Q: What is the target?

A: It is an excisionase from Providencia, or possibly one domain of it.

Q: The binder is a nanobody, and these are the starting sequences.

Target: MKTVWIDEKSFLEMAQIGWIDYNNARLDDNKLLGIELPPRKKFPNHTYLKMTLADVTRFINDYNEAKKNQHD

Nanobody: QVQLVESGGGLVQAGGSLRLSCAASGRTGSLGLMGWFRQAPGKERESVAAIVVGTGSTHYADSVKGRFTISRDNSKNTVYLQMNSLKPEDTAVYYCAAIYLNSGSGSGGTLYWGQGTQVTVSS

This is the structural model for those sequences.
């Protein structure tokens, strides 16, 4: 495969998202602040799901932009 | 402002080695990830290797696994890519990327890119 895959733990560290908010979003509409969470892939012989680094970086950029536009 | 400066690119014969460096400046601490991407002419940019700073875990594209090694100098905001057993297919512009963690819960990270360094592997 020509791409880098990282696990959910690494994604959450870089996005600075807590497990509770993350799991709630995955169970609800798969979005945080309207930004679609990165697609996950299950690999054979792996317990944990992974995401491509490209999808993670794109999410982080969009999520940060959404936070700048957030209204309370 | 954060700047990423790549170095170490050049021309090398197939089977040879190069070591790329990426120095991050303009911001200290709060690094979440550093990594390398590459783009060959007429192709899409692809991820090559990454190191997650908090855990030290490393990740590689299958096409480079066993040949390339990403490492970080803990005393500096510098990441290295040791490229061994180079093939003509590795010819590309190599870009450094960094994700810095922002203050506050739920703040997200900020992604920065370097300008790129050319690597050319001749047969």
């Amino acid at each position: 495969m020509k791409t880098v895959w990282i696990d959910e733990k690494s994604f959450l560290e870089m996005a600075q998202i807590g497990w509770i908010d993350y799991n709630n979003a995955r169970l609800d509409d798969n979005k945080l602040l309207g930004i679609e969470l990165p697609p996950r892939k299950k690999f054979p012989n792996h317990t944990y799901l992974k995401m491509t680094l490209a999808d993670v970086t794109r999410f982080i950029n969009d999520y940060n932009e959404a936070k700048k536009n957030q209204h309370d | 402002q954060v700047q990423l400066v790549e170095s170490g690119g050049g021309l090398v014969q197939a089977g040879g080695s190069l070591r790329l460096s990426c120095a991050a400046s303009g911001r200290t601490g709060s690094l979440g990830l550093m990594g390398w991407f590459r783009q060959a002419p007429g192709k899409e940019r692809e991820s090559v290797a990454a190191i997650v700073v908090g855990t030290g875990s490393t990740h590689y594209a299958d096409s480079v696994k066993g040949r390339f090694t990403i490492s970080r100098d803990n005393s500096k905001n510098t990441v290295y890519l040791q490229m061994n057993s180079l093939k003509p297919e590795d010819t590309a512009v190599y870009y450094c990327a960094a994700i810095y963690l922002n203050s506050g819960s739920g703040s997200g990270g900020t992604l920065y890119w370097g300008q790129g360094t050319q690597v050319t592997v001749s047969s």

Where is the site?

A: It spans the target's N-terminal residues, the stretch from Ser10 to Gln16, and a helical face from Leu53 to Lys67. Numbering is sequential along each chain, with no antibody scheme. However plausible they seem, all structures and binding effects here are computed, not measured.

Q: What comes of changing Gly54 to Phe and Thr55 to His in the nanobody's CDR2?

A: Predicted binding is improved, and this mutant becomes the template for further substitutions. Gly54 has no stable contact, whereas Phe54 rests against the target's Glu13. His55 hydrogen-bonds to that glutamate, which threonine only grazes, and the binder's Leu33 gains contact with the target's Leu53. Either substitution could be responsible.

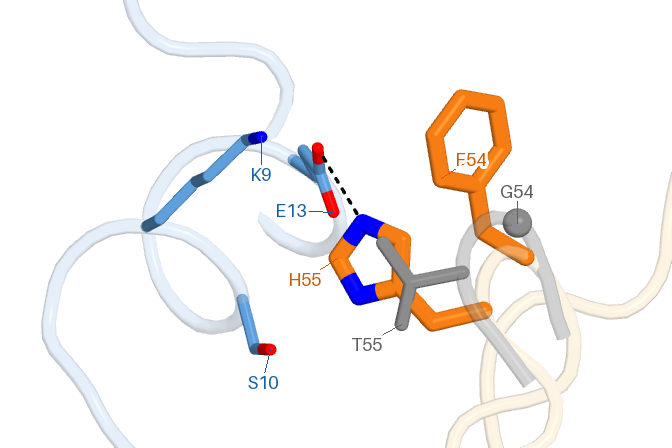
Gly54 to Phe and Thr55 to His beside Lys9, Ser10 and Glu13, with old side chains gray, new ones orange and target residues blue. The close-ups each come from a single predicted structure, whose polar contacts are dashed; the description keeps to bonds found in a majority of the models.

Q: What about Phe54 to Leu, with Leu101 to Ala in CDR3?

A: Predicted binding is greatly reduced. In the template, Phe54 meets the target's Glu13, and Leu101 its Met14 and Gln16. The mutant cannot be placed reliably, so it is only an inference that the smaller side chains cover too little surface.

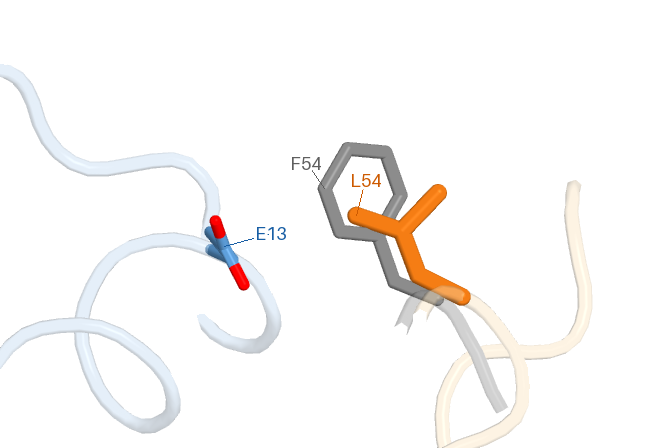
Phe54 to Leu, overlaid on the template's pose, near target Glu13.

Q: And Gly109 to Ala with Leu111 to Val, both in CDR3?

A: The pair is expected to enhance affinity and is carried forward. Position 109 trades a backbone hydrogen bond with the target's Met14 for light contact with Met14, Ala15, Ile60 and Asn64. Val111 keeps leucine's contact with the target's Thr57 and adds Ile60, while the binder's Asn102 gains a hydrogen bond to Asn64. Compact hydrophobic groups may fit this helix better, though their separate effects are unknown.

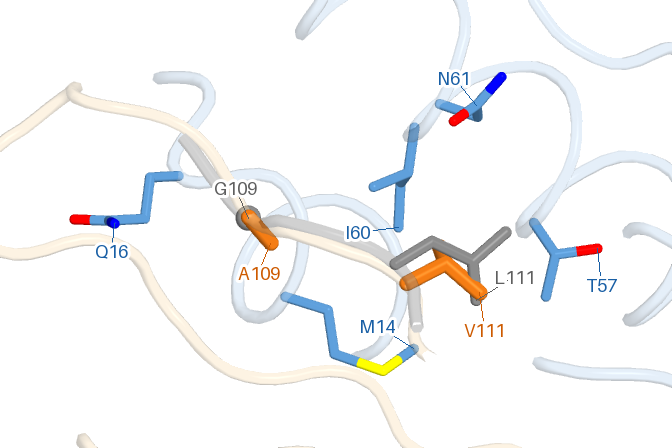
Gly109 to Ala and Leu111 to Val near target Met14, Thr57 and Ile60.

Q: What does Phe54 to Asn do?

A: It is expected to reduce affinity sharply. The ring lies against the target's Glu13 and Met14 in this template, while asparagine holds no lasting contact. This lone substitution suggests that the ring's broad nonpolar surface matters.

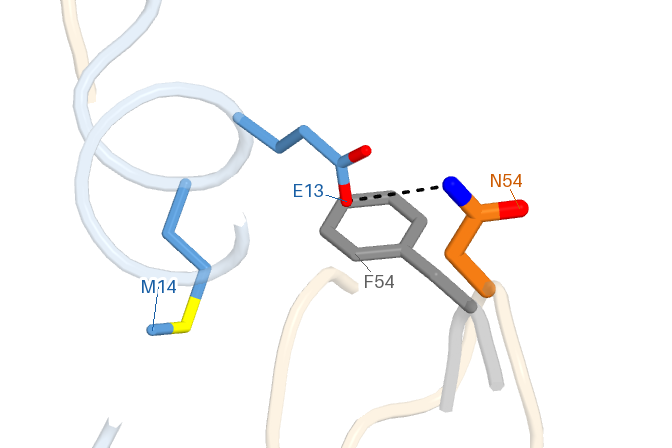
Phe54 to Asn near target Glu13 and Met14.

Q: How does Leu101 to Arg fare?

A: The mutant is expected to be a stronger binder and becomes the template. Leucine at this stage contacts only the target's Gln16. Arginine keeps that, reaches Met14 and hydrogen-bonds to the backbone of Glu13. Its long stem probably supplies packing while its polar tip finds a carbonyl.

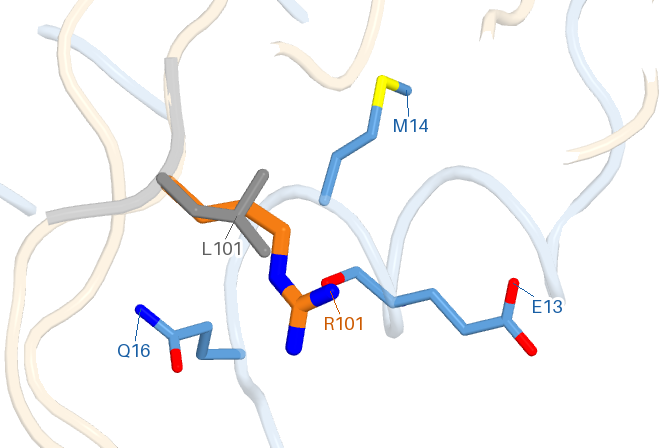
Leu101 to Arg near target Glu13, Met14 and Gln16.

Q: What about Phe54 to Lys with Val111 to His?

A: Predicted binding is much reduced, with no dependable model of the complex. Phe54's packing against the target's Glu13 and Val111's against Thr57 and Ile60 may both suffer from more polar replacements, but the effects cannot be separated.

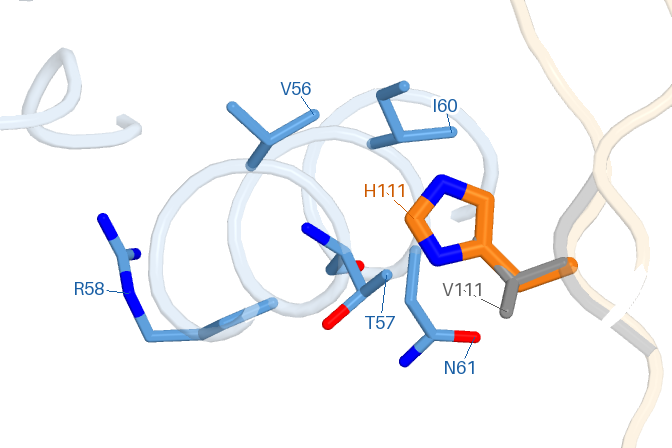
Val111 to His, overlaid on the template's pose, near target Thr57, Ile60 and Asn61.

Q: And Val111 to Phe alone?

A: This is expected to be a far weaker binder. Valine sits against the target's Thr57 and Ile60, whereas the mutant finds no convincing placement. Since phenylalanine is also hydrophobic, size or shape is the likely problem.

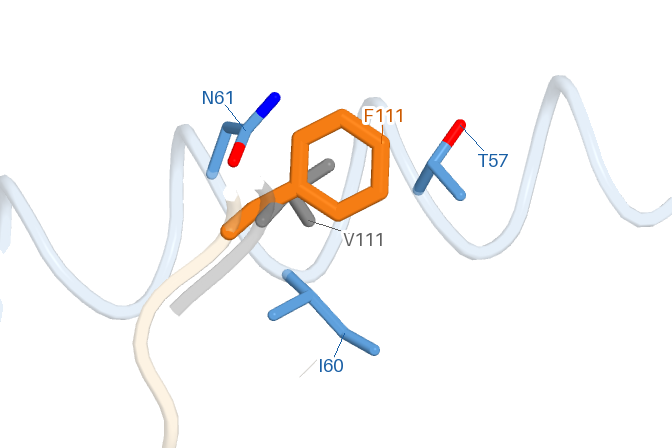
Val111 to Phe near target Thr57, Ile60 and Asn61.

Q: What follows from Ala50 to Trp and Val52 to Tyr in CDR2?

A: They are expected to reduce affinity greatly. Ala50 only brushes the target's Val4 and Leu53, and Val52 its Ile6 and Ser10. The mutant's position is uncertain, but those light contacts may leave too little room for two aromatic side chains.

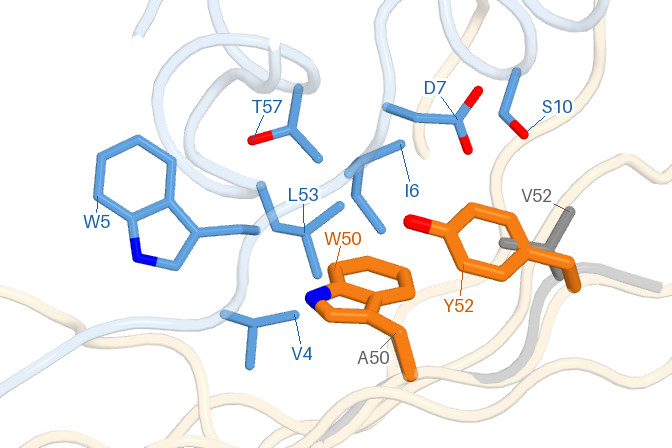
Ala50 to Trp and Val52 to Tyr, overlaid on the template's pose, near target Val4, Ile6, Ser10 and Leu53.

Q: How about Arg101 to Gln with Gly108 to Ser?

A: Predicted binding is reduced. Gln101 retains arginine's contacts, and Ser108 retains glycine's backbone hydrogen bond to the target's Gln16, so neither directly explains it. The binder's Asn102 loses hydrogen bonds to Gln16 and Asn64, which may outweigh new contacts from Ser107 and Ala109 to the target's Lys67 and Ala15, respectively.

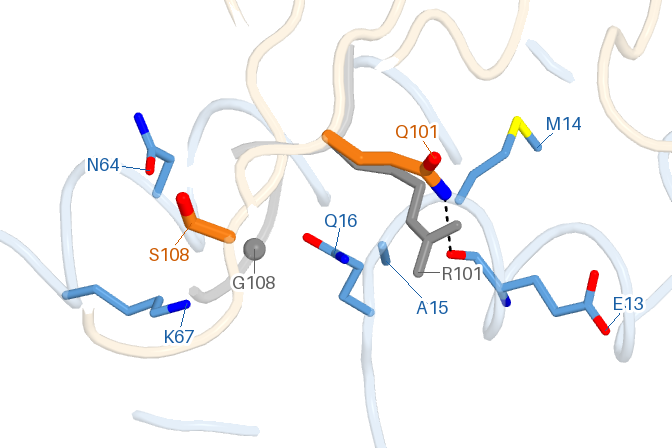
Arg101 to Gln and Gly108 to Ser near target Glu13, Met14, Gln16 and Asn64.

Q: And Ser105 to Pro with Ser107 to Arg?

A: Predicted binding is essentially unchanged, so the template stays. Proline drops a faint contact with the target's Gln16, and Arg107 skims Asn64 and Lys67 much as serine does. The binder's His55 gains a hydrogen bond to the target's Ser10, without evident benefit.

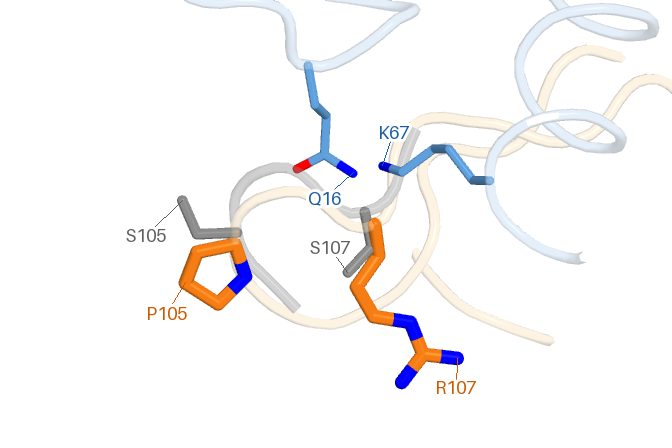
Ser105 to Pro and Ser107 to Arg near target Gln16 and Lys67.

Q: What do Phe54 to Arg and Thr110 to His do?

A: A much weaker binder is expected. Arg54 still lies against the target's Glu13 and adds a salt bridge, and His110 turns a slight contact with Asn64 into packing and a hydrogen bond. Those gains do not explain the result. Elsewhere, the binder's Asn102 loses its bond to Asn64, and a backbone bond to the target's Lys67 shifts from Gly106 to Ser107. Losing the ring or disturbing CDR3 could be the cause.

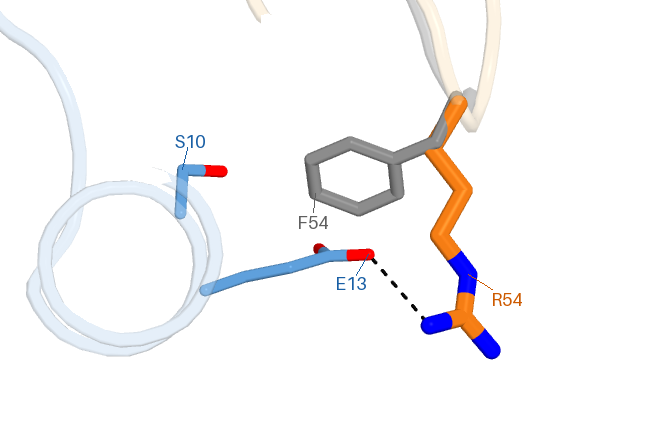
Phe54 to Arg near target Ser10 and Glu13.

Q: What about His59 to Ile with Ala109 to Tyr?

A: Predicted binding is strongly reduced, and no reliable arrangement emerges. In the template, His59 leans on the target's Ile6, and Ala109 sits close to Met14, Ala15, Ile60 and Asn64. Tyrosine may crowd that space, although replacing histidine could also matter.

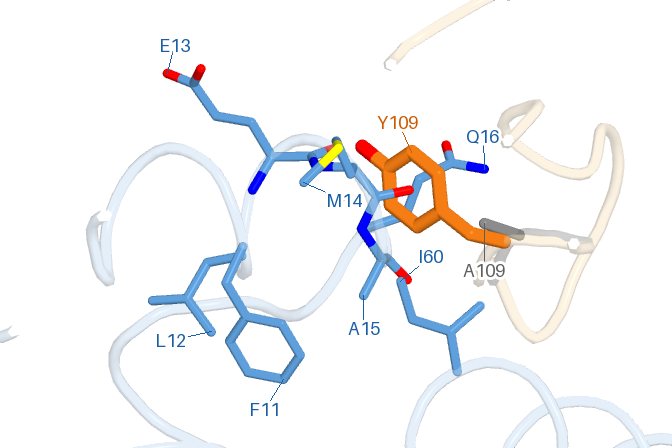
Ala109 to Tyr, overlaid on the template's pose, near target Met14, Ala15 and Ile60.

Q: And Arg101 to Tyr with Ser105 to Gln?

A: Together they are expected to reduce affinity severely. The mutant's contacts are uncertain. Ser105 only grazes the target's Gln16, so the likelier cause is that a rigid ring cannot reproduce arginine's fit along Glu13, Met14 and Gln16.

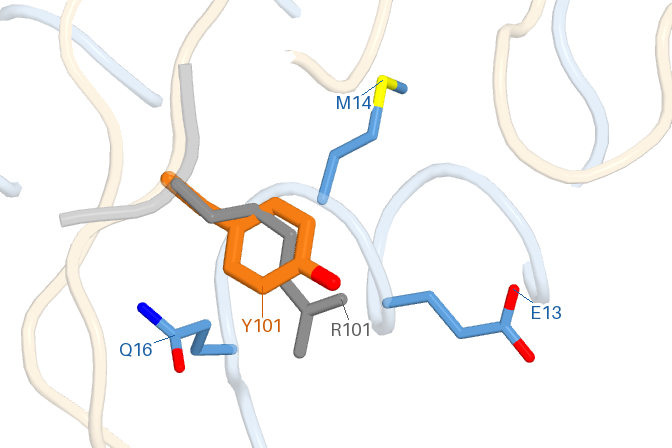
Arg101 to Tyr, overlaid on the template's pose, near target Glu13, Met14 and Gln16.

Q: How does Leu33 to Arg in CDR1 fare with Gly106 to His?

A: This mutant is expected to be a far weaker binder, with no trustworthy pose. Leu33 contacts the target's hydrophobic Met14 and Leu53, where a charge is probably costly. Gly106 bonds through its backbone to the target's Lys67, perhaps in a conformation that histidine disfavors.

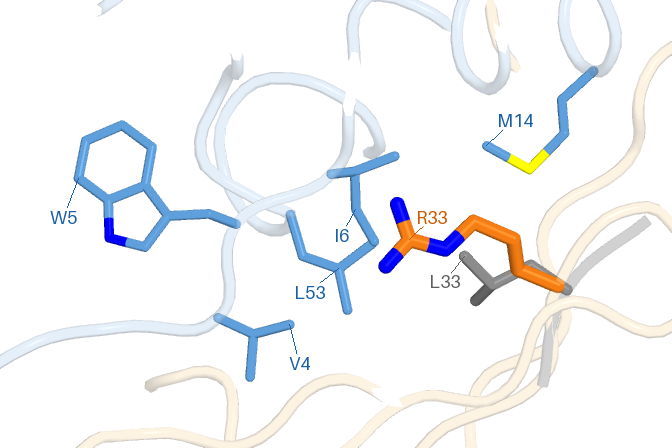
Leu33 to Arg, overlaid on the template's pose, near target Ile6, Met14 and Leu53.

Q: What about Ser107 to Gly with Thr110 to Ser?

A: Predicted binding is about the same, and the template is kept. Before and after, position 107 lightly touches the target's Gln16 and Lys67, and position 110 its Ile60 and Asn64. Both side chains appear to contribute little.

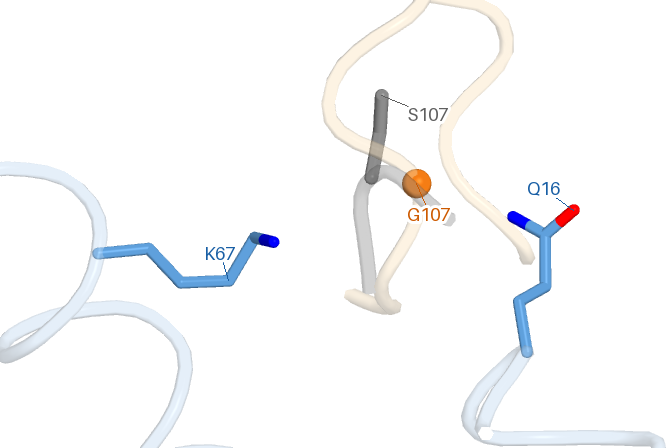
Ser107 to Gly near target Gln16 and Lys67.

Q: And Val52 to Ile with Gly108 to Ser?

A: They leave predicted binding roughly unchanged, and neither is adopted. Ile52 firms up valine's marginal contact with the target's Ile6. Ser108 keeps the backbone bond to the target's Gln16, adding a hydrogen bond to Asn64 and contact with Lys67. The binder's Ser107 also bonds to Lys67, but Asn102 loses its bond to Asn64, possibly offsetting the gains.

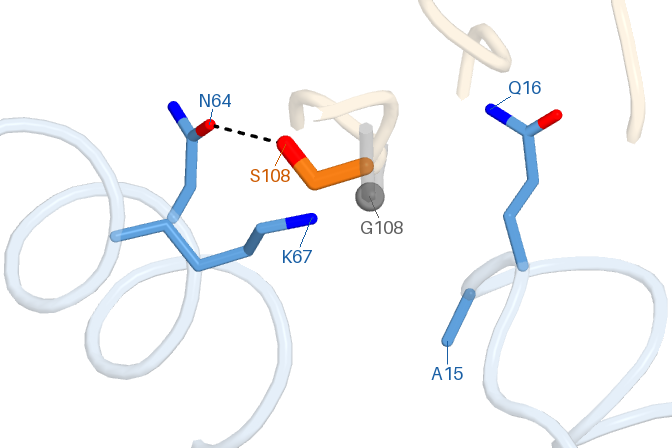
Gly108 to Ser near target Gln16, Asn64 and Lys67.

Q: Which design is best overall?

A: It combines Gly54 to Phe, Thr55 to His, Leu101 to Arg, Gly109 to Ala and Leu111 to Val. Predicted binding is greatly improved over the start, with moderate confidence in the modelled interface.

Its sequence is: QVQLVESGGGLVQAGGSLRLSCAASGRTGSLGLMGWFRQAPGKERESVAAIVVFHGSTHYADSVKGRFTISRDNSKNTVYLQMNSLKPEDTAVYYCAAIYRNSGSGSGATVYWGQGTQVTVSS

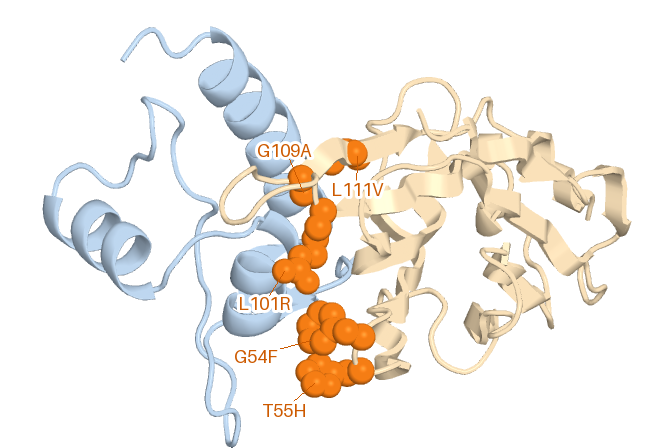
The final complex, with the target pale blue, the binder pale orange and substituted side chains as orange spheres.

Q: What does this target want from a binder?

A: The predictions favor phenylalanine at binder position 54 against the target's Glu13, arginine at 101 along Glu13, Met14 and Gln16, a small residue at 109, and compact valine at 111 against Thr57 and Ile60. They retain the binder's hydrophobic Leu33, Phe37 and Ile99 over the target's Met14, Leu53 and Ile60, with Ser47, His59 and Asp62 holding its N-terminal segment. CDR3 hydrogen bonds, notably from Asn102, seem worth preserving.

They disfavor replacing Phe54 and placing a ring at 111. Less certainly, since these come from paired substitutions, they argue against aromatic bulk at 50, 52, 101 or 109 and charge at 33. Extra contacts alone do not guarantee improved predicted binding.